# Mutating a minibinder at its predicted interface

The target is anaerobic ribonucleoside-triphosphate reductase-activating protein.

Target sequence: MISVIKIVEDTTVDGPGFRTTVYAAGCPNACPGCHNPQSWDIGAGTLMTTEEIMRVIRADEFADVTFSGGDPMFQPEGFAELAEAVKRETGKNIWCYTGYKFERLRHDRRQAELLQYIDVLVDGPYVESLRDRDVLFRGSRNQRLIDVQASLREGEVVLYAQ

Starting binder: MSDEGLSPDEKEEREKRRKKLESKLEKIEEAIDQAAEEKESIAKEYFELKEKGDESKENKEKLKELKDDYRAVKIILRYLEKMKEKIERKLEKL

Modelled complex:
Amino acid sequence: MISVIKIVEDTTVDGPGFRTTVYAAGCPNACPGCHNPQSWDIGAGTLMTTEEIMRVIRADEFADVTFSGGDPMFQPEGFAELAEAVKRETGKNIWCYTGYKFERLRHDRRQAELLQYIDVLVDGPYVESLRDRDVLFRGSRNQRLIDVQASLREGEVVLYAQ
Amino acid sequence: MSDEGLSPDEKEEREKRRKKLESKLEKIEEAIDQAAEEKESIAKEYFELKEKGDESKENKEKLKELKDDYRAVKIILRYLEKMKEKIERKLEKL
């Protein structure tokens, strides 16, 4: 079960190519200048099962998957179940946006479990003073595009395309 | 594109699929253009900064960031171009 604000199909702004983006409810970080402050409340979403979400994900053969919204890492168990199903049933690429740093996620068992299924992590809190609308797929310059699988193999952060 | 042997319902479904694929193609082409512009912008900024020859730690870190961003955009652009080719191939088979 995941508390979901919305699912947006066929988007090109939440990762490369077409994406089915699951916008999670709930965020621990009440960030100043957040684009979606109503998503901070986990109660603002609708509870959805893995199968309900998978029906939407399966509907578009061209779209890969993005987890975004509030913070997917605030619901790590539900997203880990979904991510496992995405990989098992479709093999689709998964991008994840989070305010948490990769280094911190590795030390929480439930967040680390979700991390195992992620291809690219866009990590770091949105920082208004570092906003840069010209960088692809990041809201502010402090955020990183992390190759999660390479980082887990190496035991250190490996940036996407490094 | 041949209509031979298709019922009216089958022709309608093929036309819906063609329009869906054409819409996706337009979107992916826009994404390719945006990524290509970002790639050019990063390259320009990198060479302008490098030409100044400022060897401060801050400048060296910025040059590294620009180089990393350039590499990321190149891979994203290849991803988008492969998606475009996939869509084009599906359109040819309708």

All structures and binding changes here come from a computational model, not from measurement.

## Around target Phe18 and Phe62

The first design models K27M+I28G, which appears to impair binding relative to the starting binder, our initial incumbent. In the binder's first helix, Lys27 forms a salt bridge with target Asp10 and rests on target Phe18, while Ile28 covers target Gly17 and Phe18. The variant cannot be placed reliably, but glycine may cost both packing and helix stability.

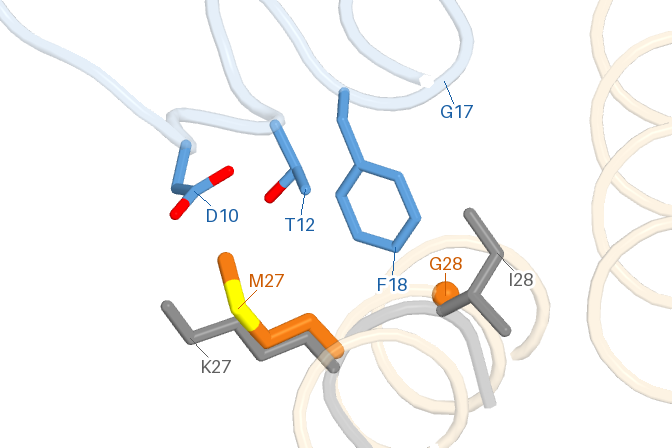
K27M+I28G near target Asp10, Gly17 and Phe18, with old side chains gray, new ones orange and target residues blue. The close-ups each come from a single predicted structure, whose polar contacts are dashed; a bond that most other predictions lack is treated as absent in the text.

Introduced into the binder, K24Y+I87L compromises predicted affinity. Binder Lys24 pairs with target Asp10 and Asp60 and lies against target Phe18 and Phe62; Ile87, on the binder's second helix, also meets that phenylalanine at position 62. With no dependable structure for the variant, neither mutation can be singled out.

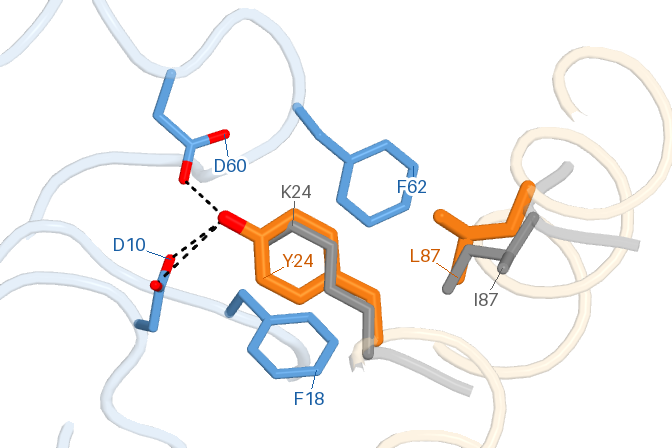
K24Y+I87L beside target Asp10, Phe18, Asp60 and Phe62.

For predicted binding, K24L+I28V is detrimental. It removes the charge of binder Lys24 and shortens binder Ile28 where it meets target Gly17 and Phe18. The new arrangement is uncertain, so either change, or their combination, could be responsible.

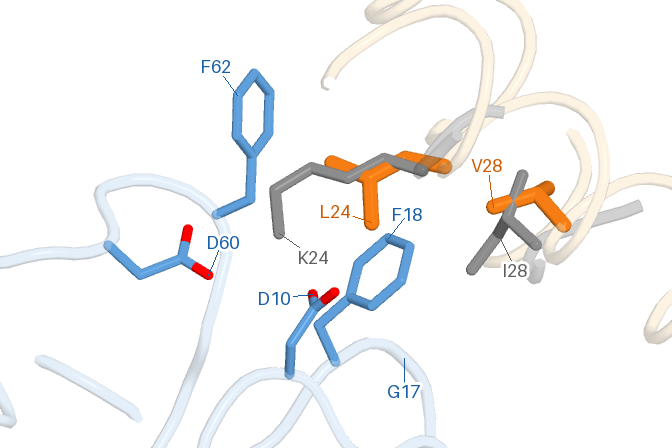
K24L+I28V laid onto the incumbent's pose, with target Asp10, Gly17, Phe18 and Phe62.

## Nonpolar patches and their acidic neighbors

In silico, the K24H+I76E design's affinity declines relative to the incumbent. Histidine is shorter than binder Lys24 and mostly uncharged, while glutamate puts a charge where binder Ile76 touches target Leu136 and Phe137. Burying a carboxylate there would plausibly be costly, though no trustworthy pose shows this.

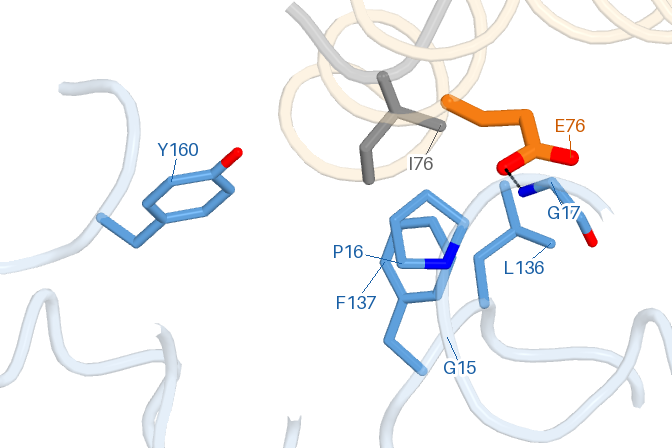
I76E near target Pro16, Leu136, Phe137 and Tyr160.

K27M+K90Q leaves the binder's modeled hold about as it was, and the incumbent stays. Binder Met27 and Gln90 still lie against target Phe18 and Phe62, but the salt bridges to target Asp10 and Glu61 disappear. Those bridges seem dispensable, which points to I28G as the likelier problem in the first design.

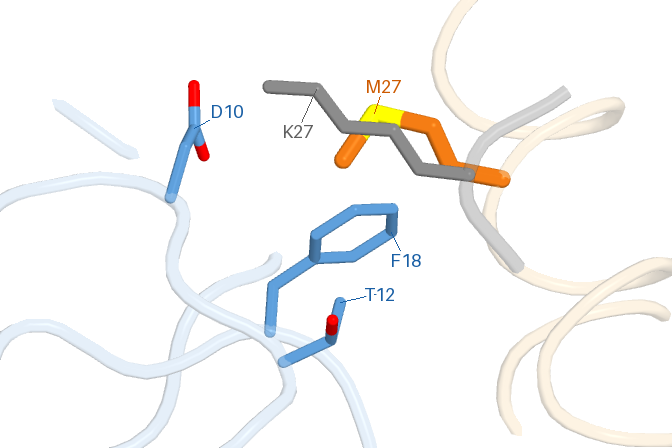
K27M beside target Asp10, Thr12 and Phe18.

Computed affinity after R17K stands level with the incumbent's. Neither arginine nor lysine at this first-helix position keeps a stable contact with the target, and the exchange preserves charge. It is not kept.

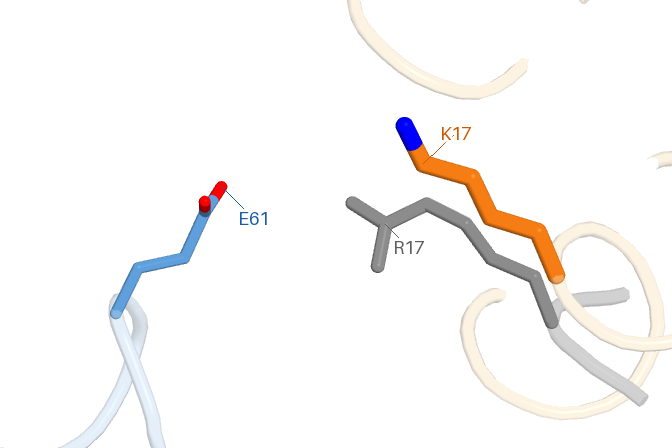
R17K with target Glu61.

The next design models I76L+Y79F, which appears to weaken binding. Leucine reshapes the side chain facing target Leu136 and Phe137. Binder Tyr79 sits on target Pro16 and Gly17 and hydrogen-bonds to target Asp64, using a hydroxyl that phenylalanine lacks. Without a reliable placement, the effects of shape and polarity remain unresolved.

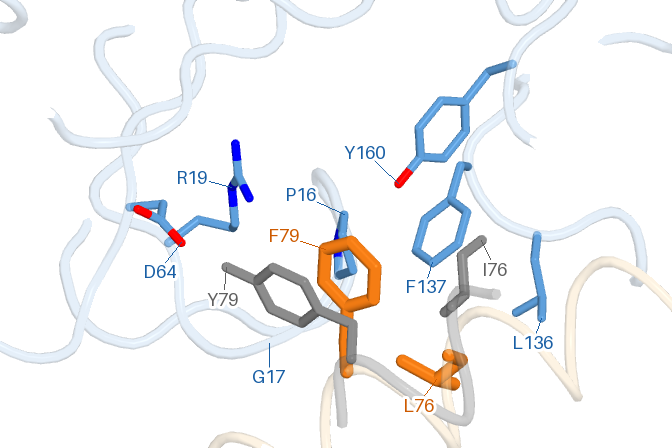
I76L+Y79F among target Pro16, Asp64, Leu136 and Phe137.

Introducing R17Y+K62R improves predicted affinity, making this design the incumbent. Neither original binder residue engages the target steadily. Now binder Tyr17 hydrogen-bonds to target Glu61, and Arg62, in the binder's second helix, grazes target Arg141. The hydrogen bond is a plausible contributor, but neither mutation is tested alone.

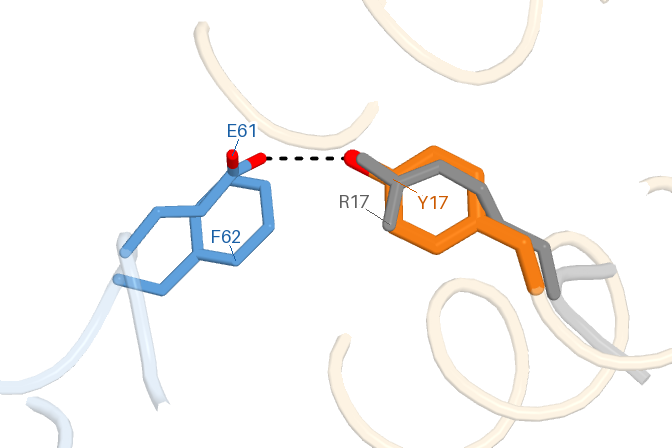
R17Y beside target Glu61 and Phe62.

For modeled binding, E38Q+M83L is strongly beneficial, and both mutations carry forward. Binder Glu38 presses against target Asp134 and Leu136, bringing negative charges together; neutral Gln38 only brushes them. Binder Leu83 keeps methionine's contacts with target Phe18 and Phe62. Elsewhere, binder Lys86 gains a hydrogen bond to the target's Glu61 backbone, and binder Ala72 replaces Ile75 against target Tyr160. Relief of repulsion is an attractive explanation, although leucine's fit may also matter.

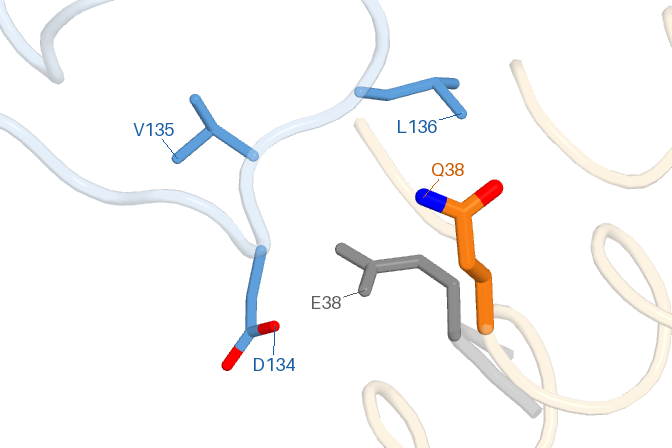
E38Q next to target Asp134, Val135 and Leu136.

## Target Asp60 and the loop at Pro16 and Gly17

In silico, the K20R design's affinity is on par with the incumbent's, so it is not adopted. Binder Lys20 has no lasting contact, and arginine only just reaches target Asp60. Opposite charges at such a glancing contact apparently add little.

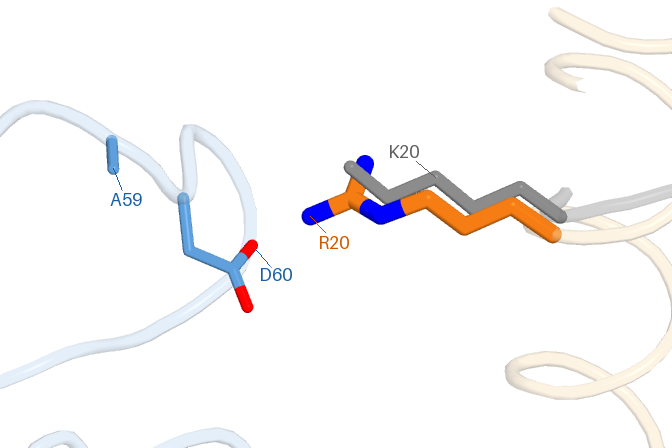
K20R near target Ala59 and Asp60.

Y79R leaves the predicted hold essentially unchanged, and tyrosine stays. Binder Arg79 gives up packing against target Pro16 and the hydrogen bond to target Asp64, bonding instead to target Tyr160. Backbone hydrogen bonds also shift, appearing at target Asp10 and vanishing at target Glu61. The gains and losses may cancel.

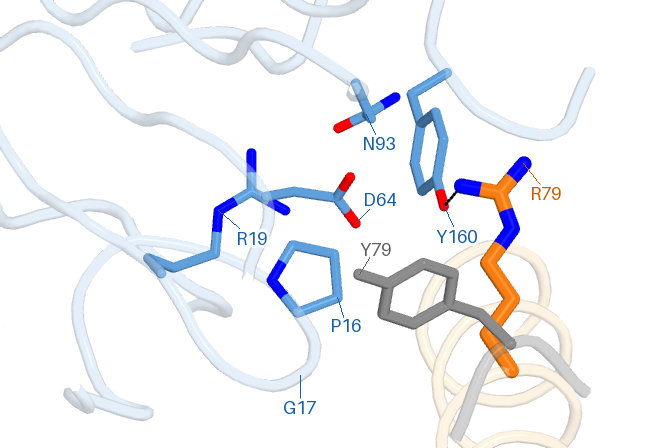
Y79R among target Pro16, Arg19, Asp64 and Tyr160.

Predicted affinity after L80D stands above the incumbent's, and the mutation is kept. Binder Leu80 scarcely meets target Pro16 and Gly17, whereas Asp80 hydrogen-bonds to that glycine's backbone. Binder Lys27, Ile28 and Ala31 gain contacts with target Asp10, Gly17 and Thr12, respectively, though binder Ala72 and Lys86 lose their recent gains. A short hydrogen-bond acceptor seems to suit this loop better than a loosely fitting hydrocarbon.

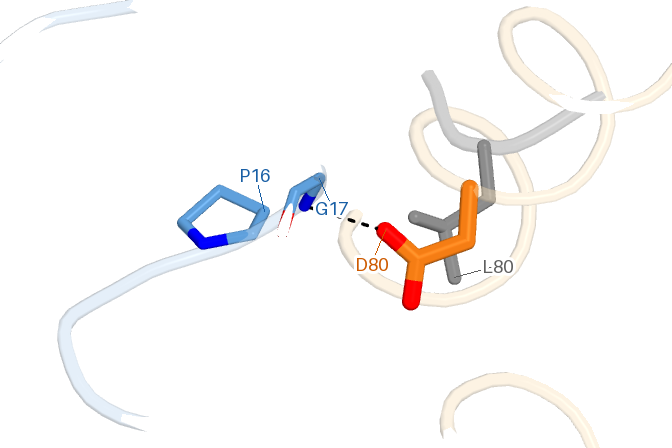
L80D beside target Pro16 and Gly17.

## The target's phenylalanines and the loop around Leu136

Modeled next is K24L+L83V, which appears to enhance binding and becomes the incumbent. Binder Leu24 forfeits the salt bridges to target Asp10 and Asp60 but nestles against target Asp10, Phe18 and Phe62. Binder Val83 keeps only target Phe18, letting go of Gly17 and Phe62. Binder Lys27 also loses its salt bridge, while Lys86 regains its backbone bond. K24L fares worse alongside I28V in the starting binder, so its value may depend on its neighbors.

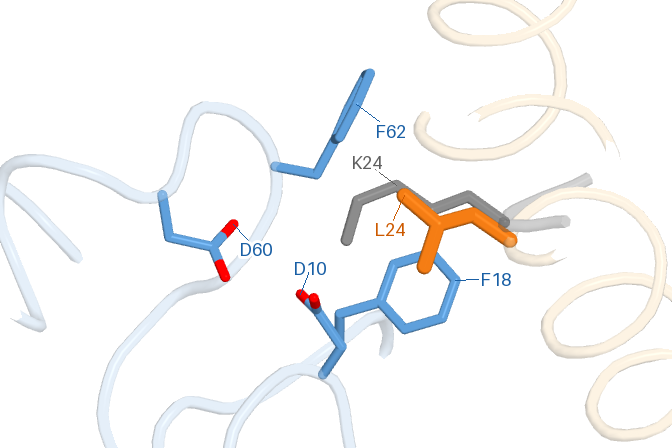
K24L among target Asp10, Phe18, Asp60 and Phe62.

Introduced into the binder, Q38K+K86R conserves computed affinity and is not retained. Binder position 38 moves its backbone hydrogen bond from target Asp134 to Arg133 while staying on target Leu136, and binder Arg86 reproduces lysine's contacts. A new salt bridge between binder Arg62 and target Asp132 brings no evident net benefit.

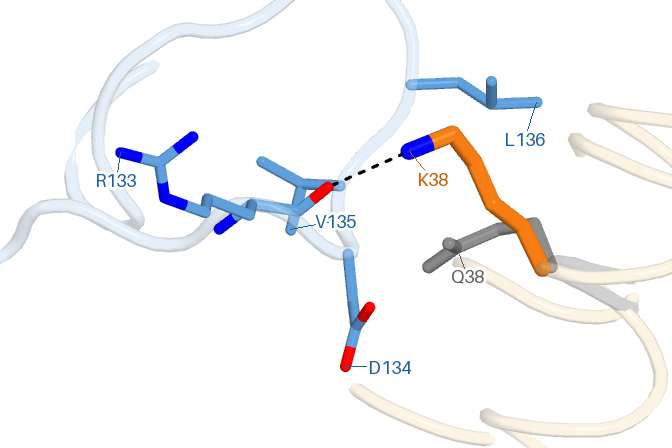
Q38K beside target Arg133, Asp134 and Leu136.

For predicted binding, I76F+V83D is detrimental. Binder Phe76 keeps isoleucine's partners and adds target Trp95 and Leu145, while binder Asp83 hydrogen-bonds to the backbone of target Phe18. However, binder Asp68 loses target Leu159 and Gln162, and binder Lys86 loses its backbone bond. The larger ring may displace the helix, or the carboxylate may pay for shedding water beside an aromatic side chain.

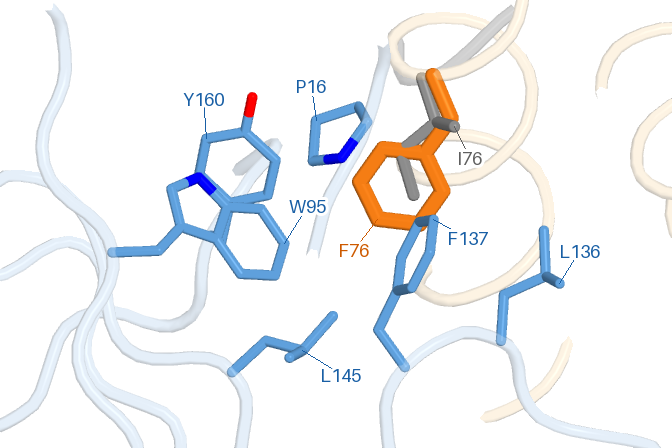
I76F among target Trp95, Leu136, Phe137, Leu145 and Tyr160.

In silico, the E45R+D69W design's affinity roughly matches that of the incumbent, which remains. Binder Arg45 forms salt bridges with target Asp132 and Asp134, where glutamate has no steady partner. Binder Trp69 trades aspartate's salt bridge with target Arg138 for packing against target Val135, Leu136 and Leu145, and binder Val73 loses its contact with that loop. These changes may offset one another.

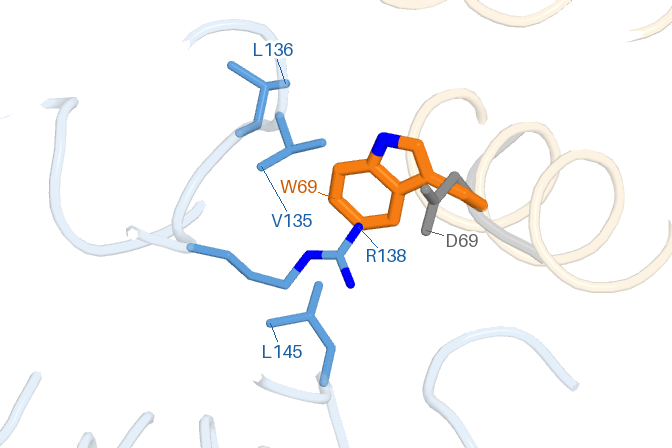
D69W near target Val135, Leu136, Arg138 and Leu145.

## From target Asp10 to Arg19

K27R+E45R leaves the modeled hold much as it was, and neither mutation is kept. Binder Arg27, like lysine, bonds to the target's Asp10 backbone and leans on target Phe18. Binder Arg45 again pairs with target Asp132 and Asp134, and further polar contacts form nearby, while binder Asp68 and Ile87 lose contacts. The contacts do not clearly explain the lack of gain.

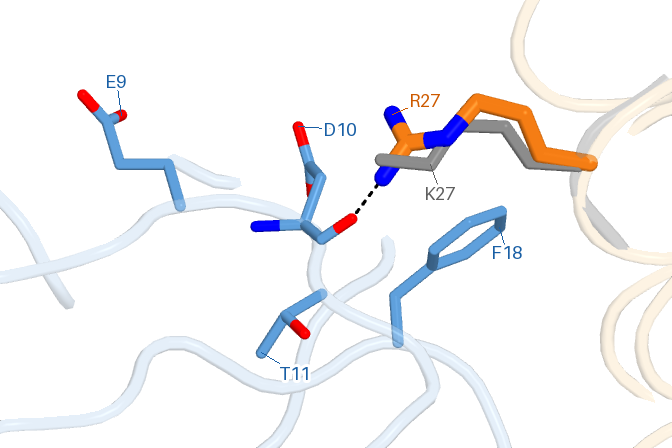
K27R beside target Glu9, Asp10, Thr11 and Phe18.

Predicted affinity after A31N+Y79F stands far below the incumbent's. Binder Asn31 touches target Thr12, as alanine does. Binder Phe79 stays on target Pro16 and Gly17 but loses the hydrogen bonds to target Arg19 and Asp64, and binder Asp68 loses its bond to target Gln162. Both designs containing Y79F fare worse, whereas Y79R is tolerated, suggesting that this position needs a side chain able to hydrogen-bond. Y79F is never tested alone, however, so A31N may share the blame.

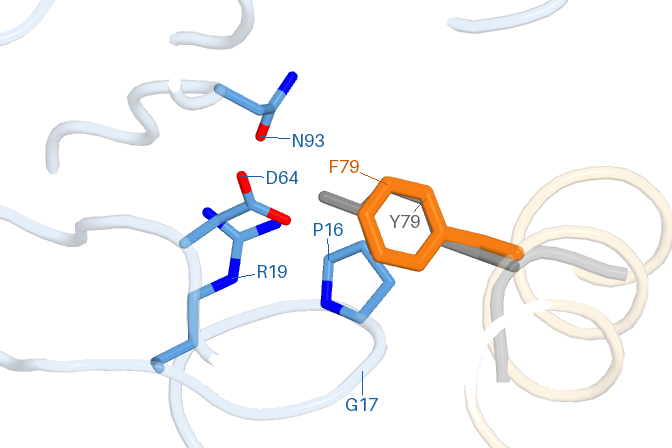
Y79F among target Pro16, Gly17, Arg19 and Asp64.

## The whole interface

The best design carries R17Y+K24L+E38Q+K62R+L80D+M83V and is predicted to bind far better than the starting binder, with a confidently modeled interface.

Final binder: MSDEGLSPDEKEEREKYRKKLESLLEKIEEAIDQAAEQKESIAKEYFELKEKGDESKENKERLKELKDDYRAVKIILRYDEKVKEKIERKLEKL

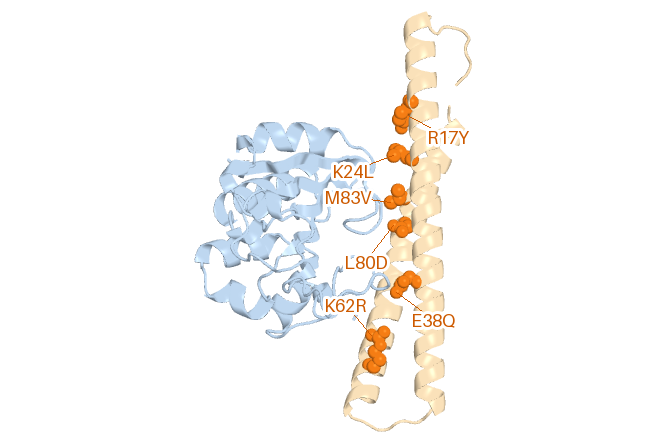
The final complex, with the target pale blue, the binder pale orange and side chains that differ from the start as orange spheres.

The predictions favor aliphatic side chains over target Phe18 and Phe62, supplied by binder Leu21, Leu24, Ile28, Val83 and Ile87. A second nonpolar patch, around target Leu136, Phe137 and Tyr160, takes binder Val73, Ile75 and Ile76.

Around that packing, they favor well-placed hydrogen bonds. Binder Asp80, bonded to the target's Gly17 backbone, is the only improvement isolated by a single mutation. Binder Tyr79 reaches target Arg19 and Asp64, binder Tyr17 reaches target Glu61, and neutral binder Gln38 suits the acidic loop at target Asp134. Extra salt bridges to that loop bring no clear predicted gain.

On the evidence of paired mutations, the predictions argue against acidic residues at binder positions 38, 76 and 83, shrinking Ile28, reshaping Ile76 and stripping the hydroxyl from Tyr79.